# Reading a minibinder's interface, swap by swap

We started with a 64-residue minibinder against a Roadblock/LAMTOR2 domain-containing protein from Desulforapulum autotrophicum.

The target: MMDWVLSICSAMGRVKGVDQYILVDSRGNILAHQMEKPESISPLVHSCGRRLSALGGENFIHAVFLRKNNRNLLIFPVGIYHLGVIKQAGMENAQVADAVMECLNRHSAKGA

The starting design: MKRLIIEAAYSDKSKFAHARITLQEDGDELIFFVRIKRKRIPKIIKNYVKEGFNDVKVIRHNLN

Predicted complex (target, then binder):
Amino acid sequence: MMDWVLSICSAMGRVKGVDQYILVDSRGNILAHQMEKPESISPLVHSCGRRLSALGGENFIHAVFLRKNNRNLLIFPVGIYHLGVIKQAGMENAQVADAVMECLNRHSAKGA
Amino acid sequence: MKRLIIEAAYSDKSKFAHARITLQEDGDELIFFVRIKRKRIPKIIKNYVKEGFNDVKVIRHNLN
Repeated sequence: MMDWVLSICSAMGRVKGVDQYILVDSRGNILAHQMEKPESISPLVHSCGRRLSALGGENFIHAVFLRKNNRNLLIFPVGIYHLGVIKQAGMENAQVADAVMECLNRHSAKGA
Repeated sequence: MKRLIIEAAYSDKSKFAHARITLQEDGDELIFFVRIKRKRIPKIIKNYVKEGFNDVKVIRHNLN
């Protein structure tokens, strides 16, 4: 796992509006998490990642929202991995997505 | 009910569109925010229709 991805994981708990997070690799394995039931969520992150890949070879994915059983799961590409986020109650999806994307952009490609 | 909603923003300066792709199924919702070649949108529609998302709505915006 690349150093910039580890940097993102260490920062994710401090991102405004993030309650829980999980990082899943391209095979569906859990790489990192701060989440109550990671094994129940990782298959959803993985399956959404597969749908994103099927959209095309030049897919630049900013965010994915999954609403299932009154739960909101936000999913973001992180290199070849996918980050799943459960937002804090009372936060809007767009606000949390913007905060997460700012964190991802801040930590990616900084080592030029 | 299986519904596909595509809302896409275009610019004459780019072959890419910024699209919001929504899949709705029995109260569940999956929403993609993607930057994708404009030519791929018809293929995406065809593929999801094959999966049973036969209720299709397409919304296009010109960014100028």

The binder laid its third strand along the edge of a target strand, with binder E29, I31, F33 and R35 making backbone hydrogen bonds to target R67, F65, H62 and F60, respectively. Binder L30 and F32 reached toward a target helix, while the binder's own helix contributed R40, I44 and E51.

Every structure and outcome here was computed, and none was measured. Each design was compared with its parent, the best design up to that point.

## 1. R35→M and E51→A

This pair of swaps seemed to hurt predicted binding. Binder R35 had made a backbone hydrogen bond to target F60, and binder E51 a salt bridge to target R51. The new design had no reliable placement on the target. Methionine can keep a backbone bond, but alanine cannot form a salt bridge, so the lost charge pair was a plausible, unisolated cause.

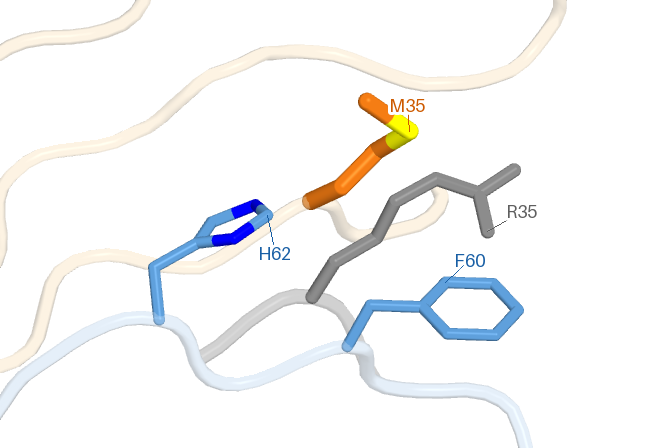
R35→M near target F60 and H62, with the old side chain gray, the new one orange and target residues blue. The close-ups each come from a single predicted structure, whose polar contacts are dashed; the text counts only contacts that most of the models share.

## 2. S11→Y

Predicted binding strength for S11→Y seemed level with the parent's. Neither serine nor tyrosine made lasting target contact from this binder loop, so the ring apparently had nothing to grip. Binder R40 gained a hydrogen bond to the backbone of target A54, without evident benefit. We kept the parent.

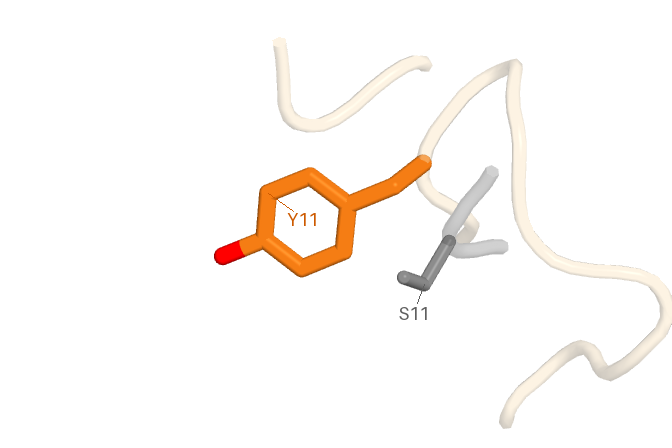
S11→Y, with no target residue near enough to draw.

## 3. I31→P and F32→Y

With I31→P and F32→Y, the predicted verdict was severe impairment. Binder I31 had paired with the backbone of target F65, and binder F32 had nestled against target R51, L52, L55 and V64. Afterward, the binding mode was uncertain. Proline lacks the amide hydrogen used in strand pairing, and tyrosine brings a hydroxyl to a largely greasy patch. Either could have contributed.

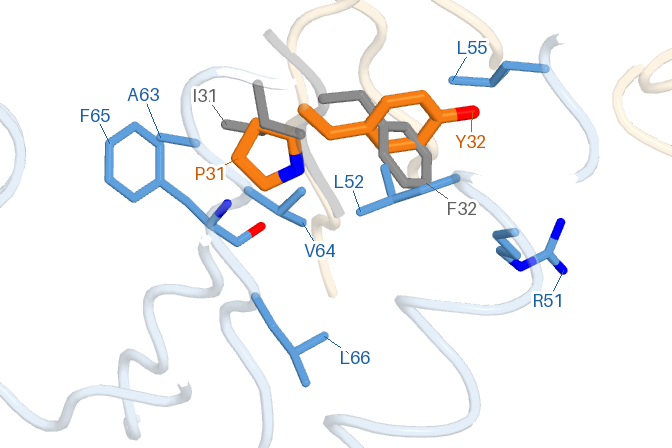
I31→P and F32→Y laid onto the parent's pose, near target R51, L52, L55 and A63 through L66.

## 4. F33→M and V34→Y

For F33→M with V34→Y, the computed outlook was negative. Binder F33 had bonded to the backbone of target H62 and rested on target A63 and F65, while binder V34 touched target I61. No dependable complex emerged. Losing a flat ring at one position, or crowding one into the next, may have disturbed the strand's fit.

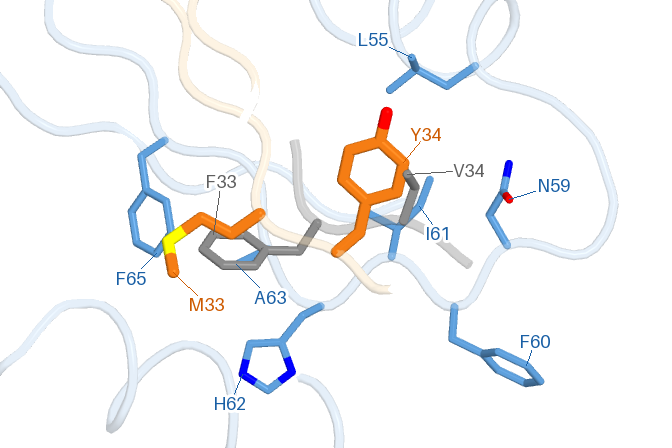
F33→M and V34→Y near target L55, N59 through A63, and F65.

## 5. V34→Y and R35→M

It seemed that V34→Y with R35→M left predicted affinity lower. The parent had used these positions to touch target I61 and pair with target F60, but this design could not be placed with confidence. Tyrosine may have been too bulky for valine's place. Still, both swaps had appeared only in combinations, so neither could be singled out.

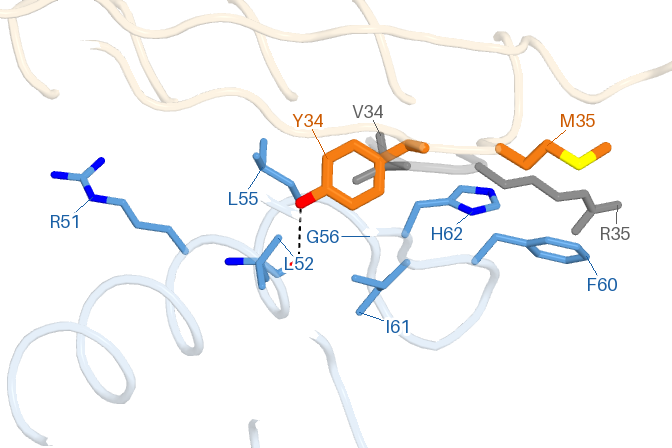
V34→Y and R35→M near target R51, L52, L55, G56 and F60 through H62.

## 6. I31→F and I36→M

These two swaps appeared to hurt binding in the model. Binder I31 had paired with target F65, whereas binder I36 only grazed target L55. The variant's position was unresolved. Both swaps removed a beta-branched residue, a type that favors strands, but the contacts did not reveal the cause.

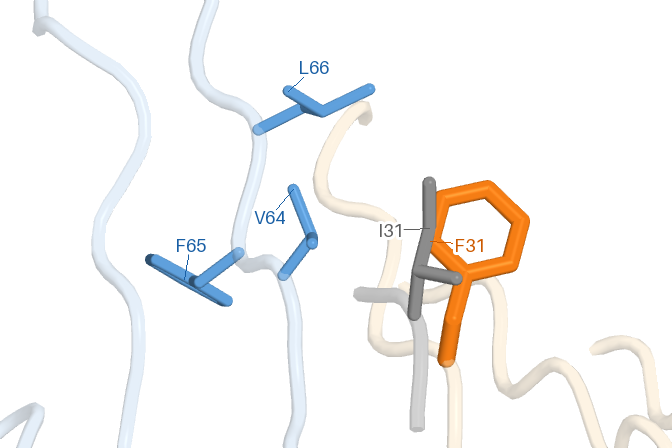
I31→F near target V64, F65 and L66.

## 7. R40→L and Y48→E

Expected binding strength with R40→L and Y48→E fell below the parent's. From the binder helix, R40 had hydrogen-bonded to the backbone of target L55, and Y48 had brushed target R51 and L55. No trustworthy arrangement remained. Leucine's side chain cannot donate that bond, and any attraction between the new glutamate and target R51 was apparently not enough.

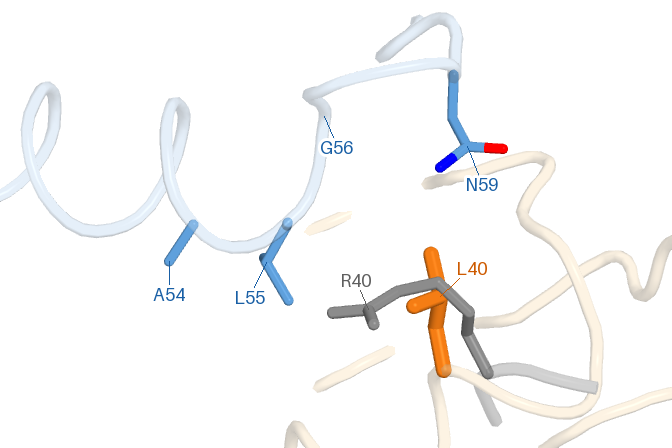
R40→L near target A54, L55, G56 and N59.

## 8. F16→D and I31→L

With F16→D and I31→L, the predicted verdict was improvement. Binder F16, on the second strand, had leaned on target E58, while the aspartate made no persistent contact. Binder L31 paired with the backbone of target V64 instead of F65, and its side chain settled against target L66.

The neighbors moved too. Binder F33 gained a backbone bond to target I61, binder R35 gained one to target N59, and binder V34 traded target I61 for F60. This suggested that the strand had slipped by about one residue into a better fit, though we could not say which swap was responsible. Both were carried forward.

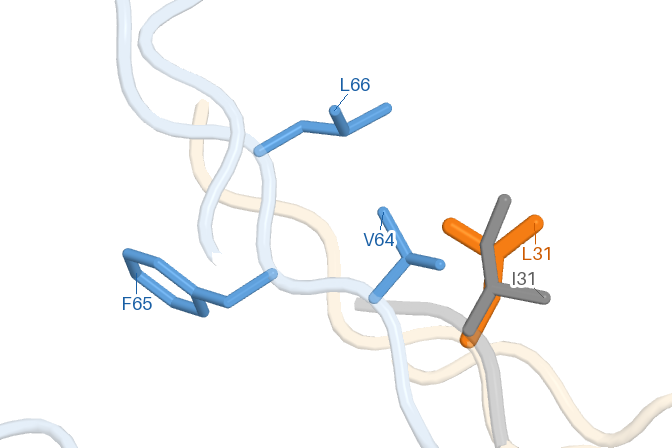
I31→L near target V64, F65 and L66.

## 9. D16→Y and F32→M

The computed outlook for D16→Y with F32→M was positive. Binder position 16 had no stable target contact before or after. Binder F32 had touched target L52, L55 and A63, whereas methionine lay against target R51, L52 and L55. Binder D28 lost its packing against target R67.

A flexible, nonpolar chain may have suited the two leucines and the arginine's hydrocarbon stem. Tyrosine might also have helped the binder's own strand, so the credit stayed with the pair. This design became the parent.

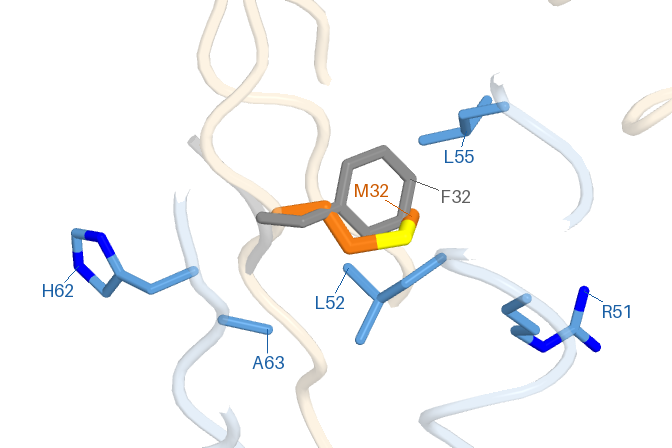
F32→M near target R51, L52, L55, H62 and A63.

## 10. E29→K

It seemed that E29→K left predicted affinity much higher. Glutamate and lysine at this binder position both paired with the backbone of target L66 and rested against that residue. Farther along, binder V34 gained target L55 and lost F60, while the backbone bonds from binder F33 to target I61 and binder R35 to target N59 disappeared.

This swap stood alone, so it earned the credit, but the contacts did not explain the size of the gain. Reversing the charge may have helped the strand settle. We carried K29 forward.

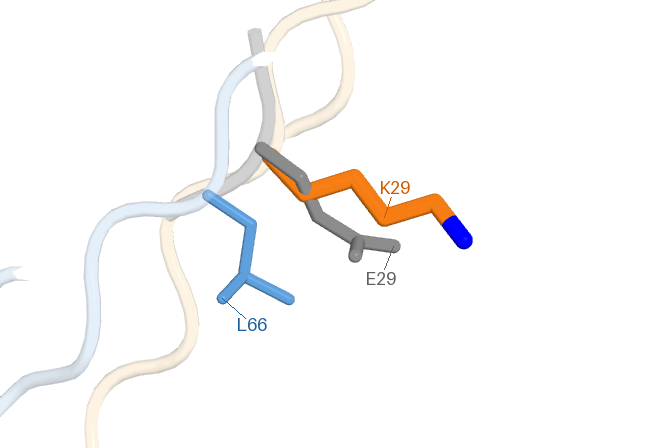
E29→K beside target L66.

## 11. D28→R and M32→K

These swaps seemed to hurt predicted binding badly. In the parent, binder D28 touched target F65 and formed a salt bridge with target R67, while binder M32 covered target R51, L52 and L55. The variant found no convincing placement. Each swap put a positive charge near a target arginine, and the lysine also faced two leucines, making repulsion and charge burial plausible costs.

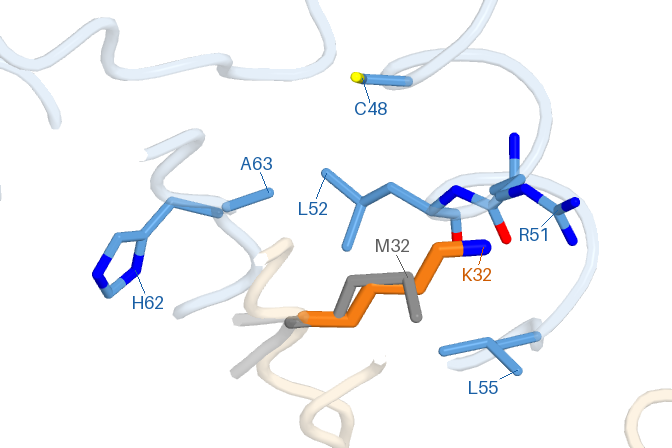
M32→K laid onto the parent's pose, near target C48, R51, L52, L55, H62 and A63.

## 12. L30→A and R35→F

Modelled binding strength with L30→A and R35→F was far below the parent's. Binder L30 had fitted against target C48, R51 and F65, while binder R35 only skimmed target G57, E58 and N59. The resulting complex was uncertain. Shrinking the well-packed leucine seemed the likelier problem, although the phenylalanine could not be cleared.

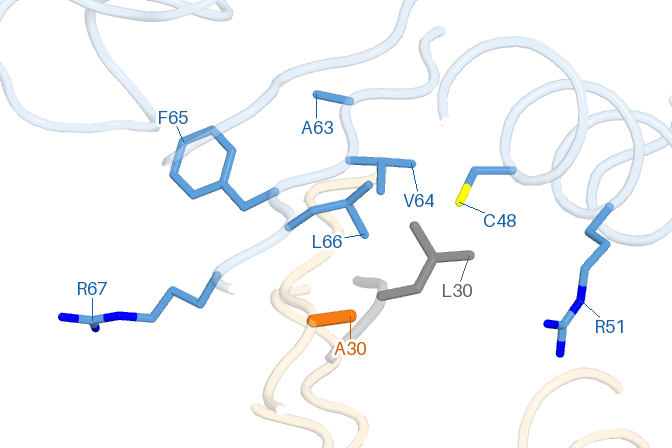
L30→A near target C48, R51 and A63 through R67.

## 13. G27→R and F33→S

With G27→R and F33→S, the predicted verdict was impairment. Binder loop position 27 stayed in only glancing contact with target L66, R67 and K68. Binder S33 kept the backbone bond to target H62 but lost the ring's packing there, and binder L31 lost its packing on target L66. Backbone pairing alone was apparently insufficient, though an arginine near two positive target residues may also have mattered.

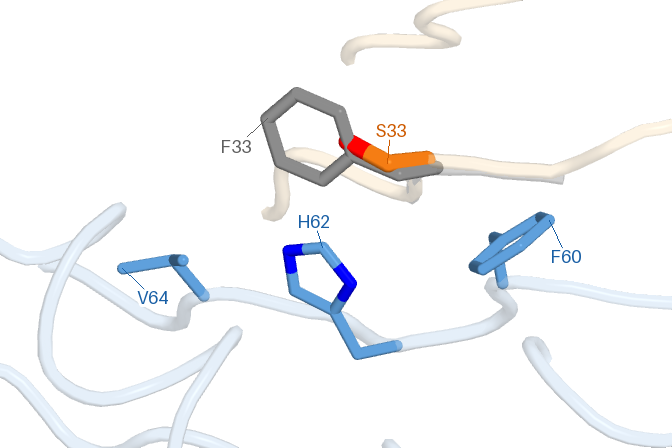
F33→S near target F60, H62 and V64.

## 14. D28→E and L31→Y

The computed outlook for D28→E with L31→Y was strongly negative. Despite keeping its charge, binder E28 lost the salt bridge, scarcely reaching target R67, and left target F65. Binder Y31 merely brushed target A63 and V64, giving up leucine's backbone bond to V64 and packing on L66. Binder L30 and M32 both lost target R51, and M32 also lost target L55. One or both larger side chains had perhaps unseated the strand.

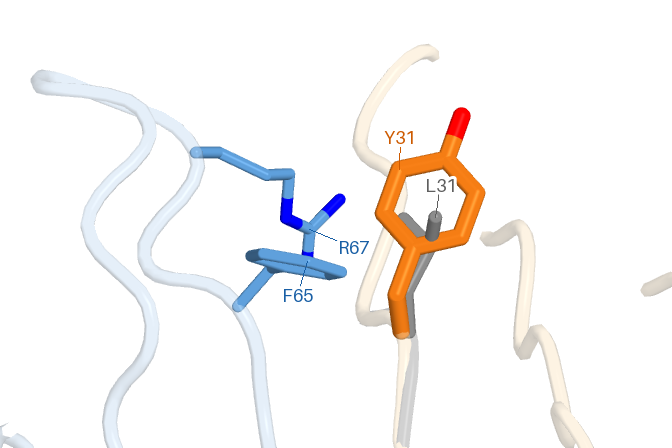
L31→Y with the old binder laid onto the new pose, near target F65 and R67.

## 15. D28→Q

It seemed that D28→Q left predicted affinity lower. The binder's glutamine lost the salt bridge to target R67 and only grazed target F65. Binder L30 also let go of target R51, and binder V34 of target L55. This single swap showed that position 28 mattered in the model. Together with the glutamate design, it suggested that both aspartate's charge and its short reach were useful.

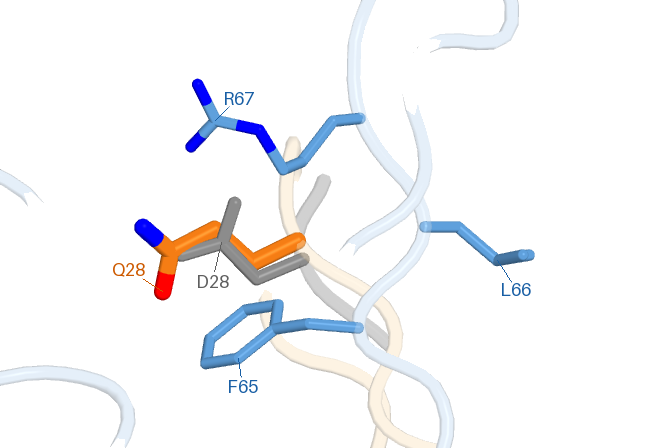
D28→Q near target F65, L66 and R67.

## 16. F33→P and R40→I

This pair appeared to hurt modelled binding severely. Binder P33 still touched target H62 but lost the backbone bond, as one might expect without an amide hydrogen. Binder I40 made only faint contact with target L55, where arginine had hydrogen-bonded to the backbone. A new contact between binder F53 and target R51 evidently did not compensate.

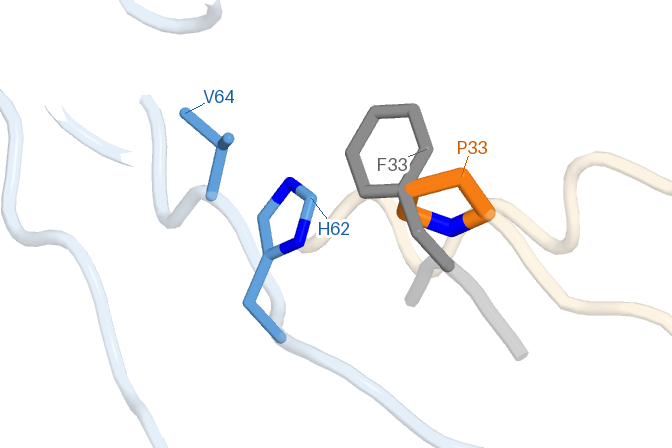
F33→P near target H62 and V64.

## 17. M32→R and R35→I

Predicted binding strength with M32→R and R35→I was far below the parent's. Binder M32 had sat against target R51, L52 and L55, while binder R35 lay loosely by the target loop from G57 to N59. No clear binding mode survived. As with lysine, a positive charge at position 32 probably suited this patch poorly, though again a second swap was present.

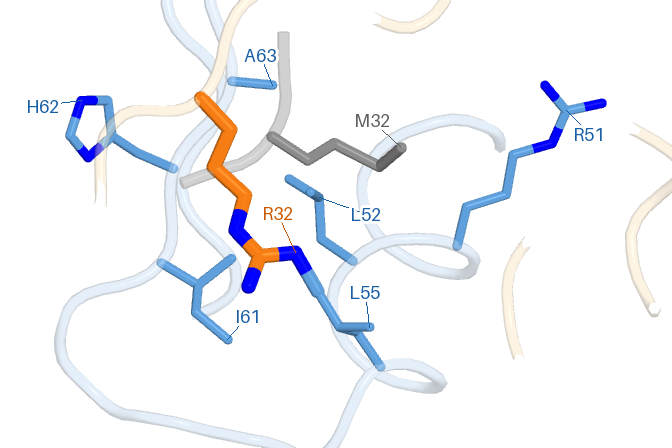
M32→R near target R51, L52, L55 and I61 through A63.

## What the target asked of a binder

The best design overall was design 10, carrying F16→Y, E29→K, I31→L and F32→M. Its interface was confidently modelled, and its predicted binding was far better than the start's.

The final sequence: MKRLIIEAAYSDKSKYAHARITLQEDGDKLLMFVRIKRKRIPKIIKNYVKEGFNDVKVIRHNLN

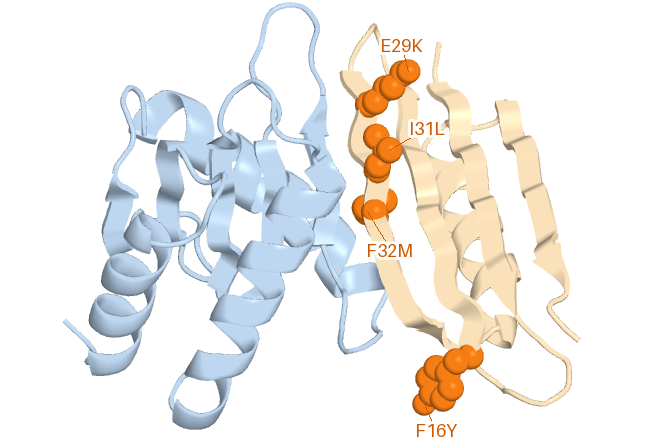
The final complex, with the target pale blue, the binder pale orange and side chains that differ from the start as orange spheres.

The predictions favored a binder strand paired along the target's edge, with binder K29, L31 and F33 bonded to the backbones of target L66, V64 and H62. Lysine was strongly preferred to glutamate at binder position 29, and leucine at 31 and phenylalanine at 33 added side-chain packing.

They also favored nonpolar cover for the target helix, with binder L30 against target C48 and R51, and binder M32 against target R51, L52 and L55. Binder I21, V34 and I44 gathered around target L55, and binder L23 met target R51. Around this core, binder D28 and E51 formed salt bridges with target R67 and R51, respectively, and binder R40 bonded to the backbone of target L55.

The predictions argued against proline in the pairing strand, aromatic rings at binder position 31 or 34, positive charge at 32, small side chains at 30 or 33, and replacing D28, R40 or E51. Of these warnings, only the one about D28 was supported by a swap made on its own.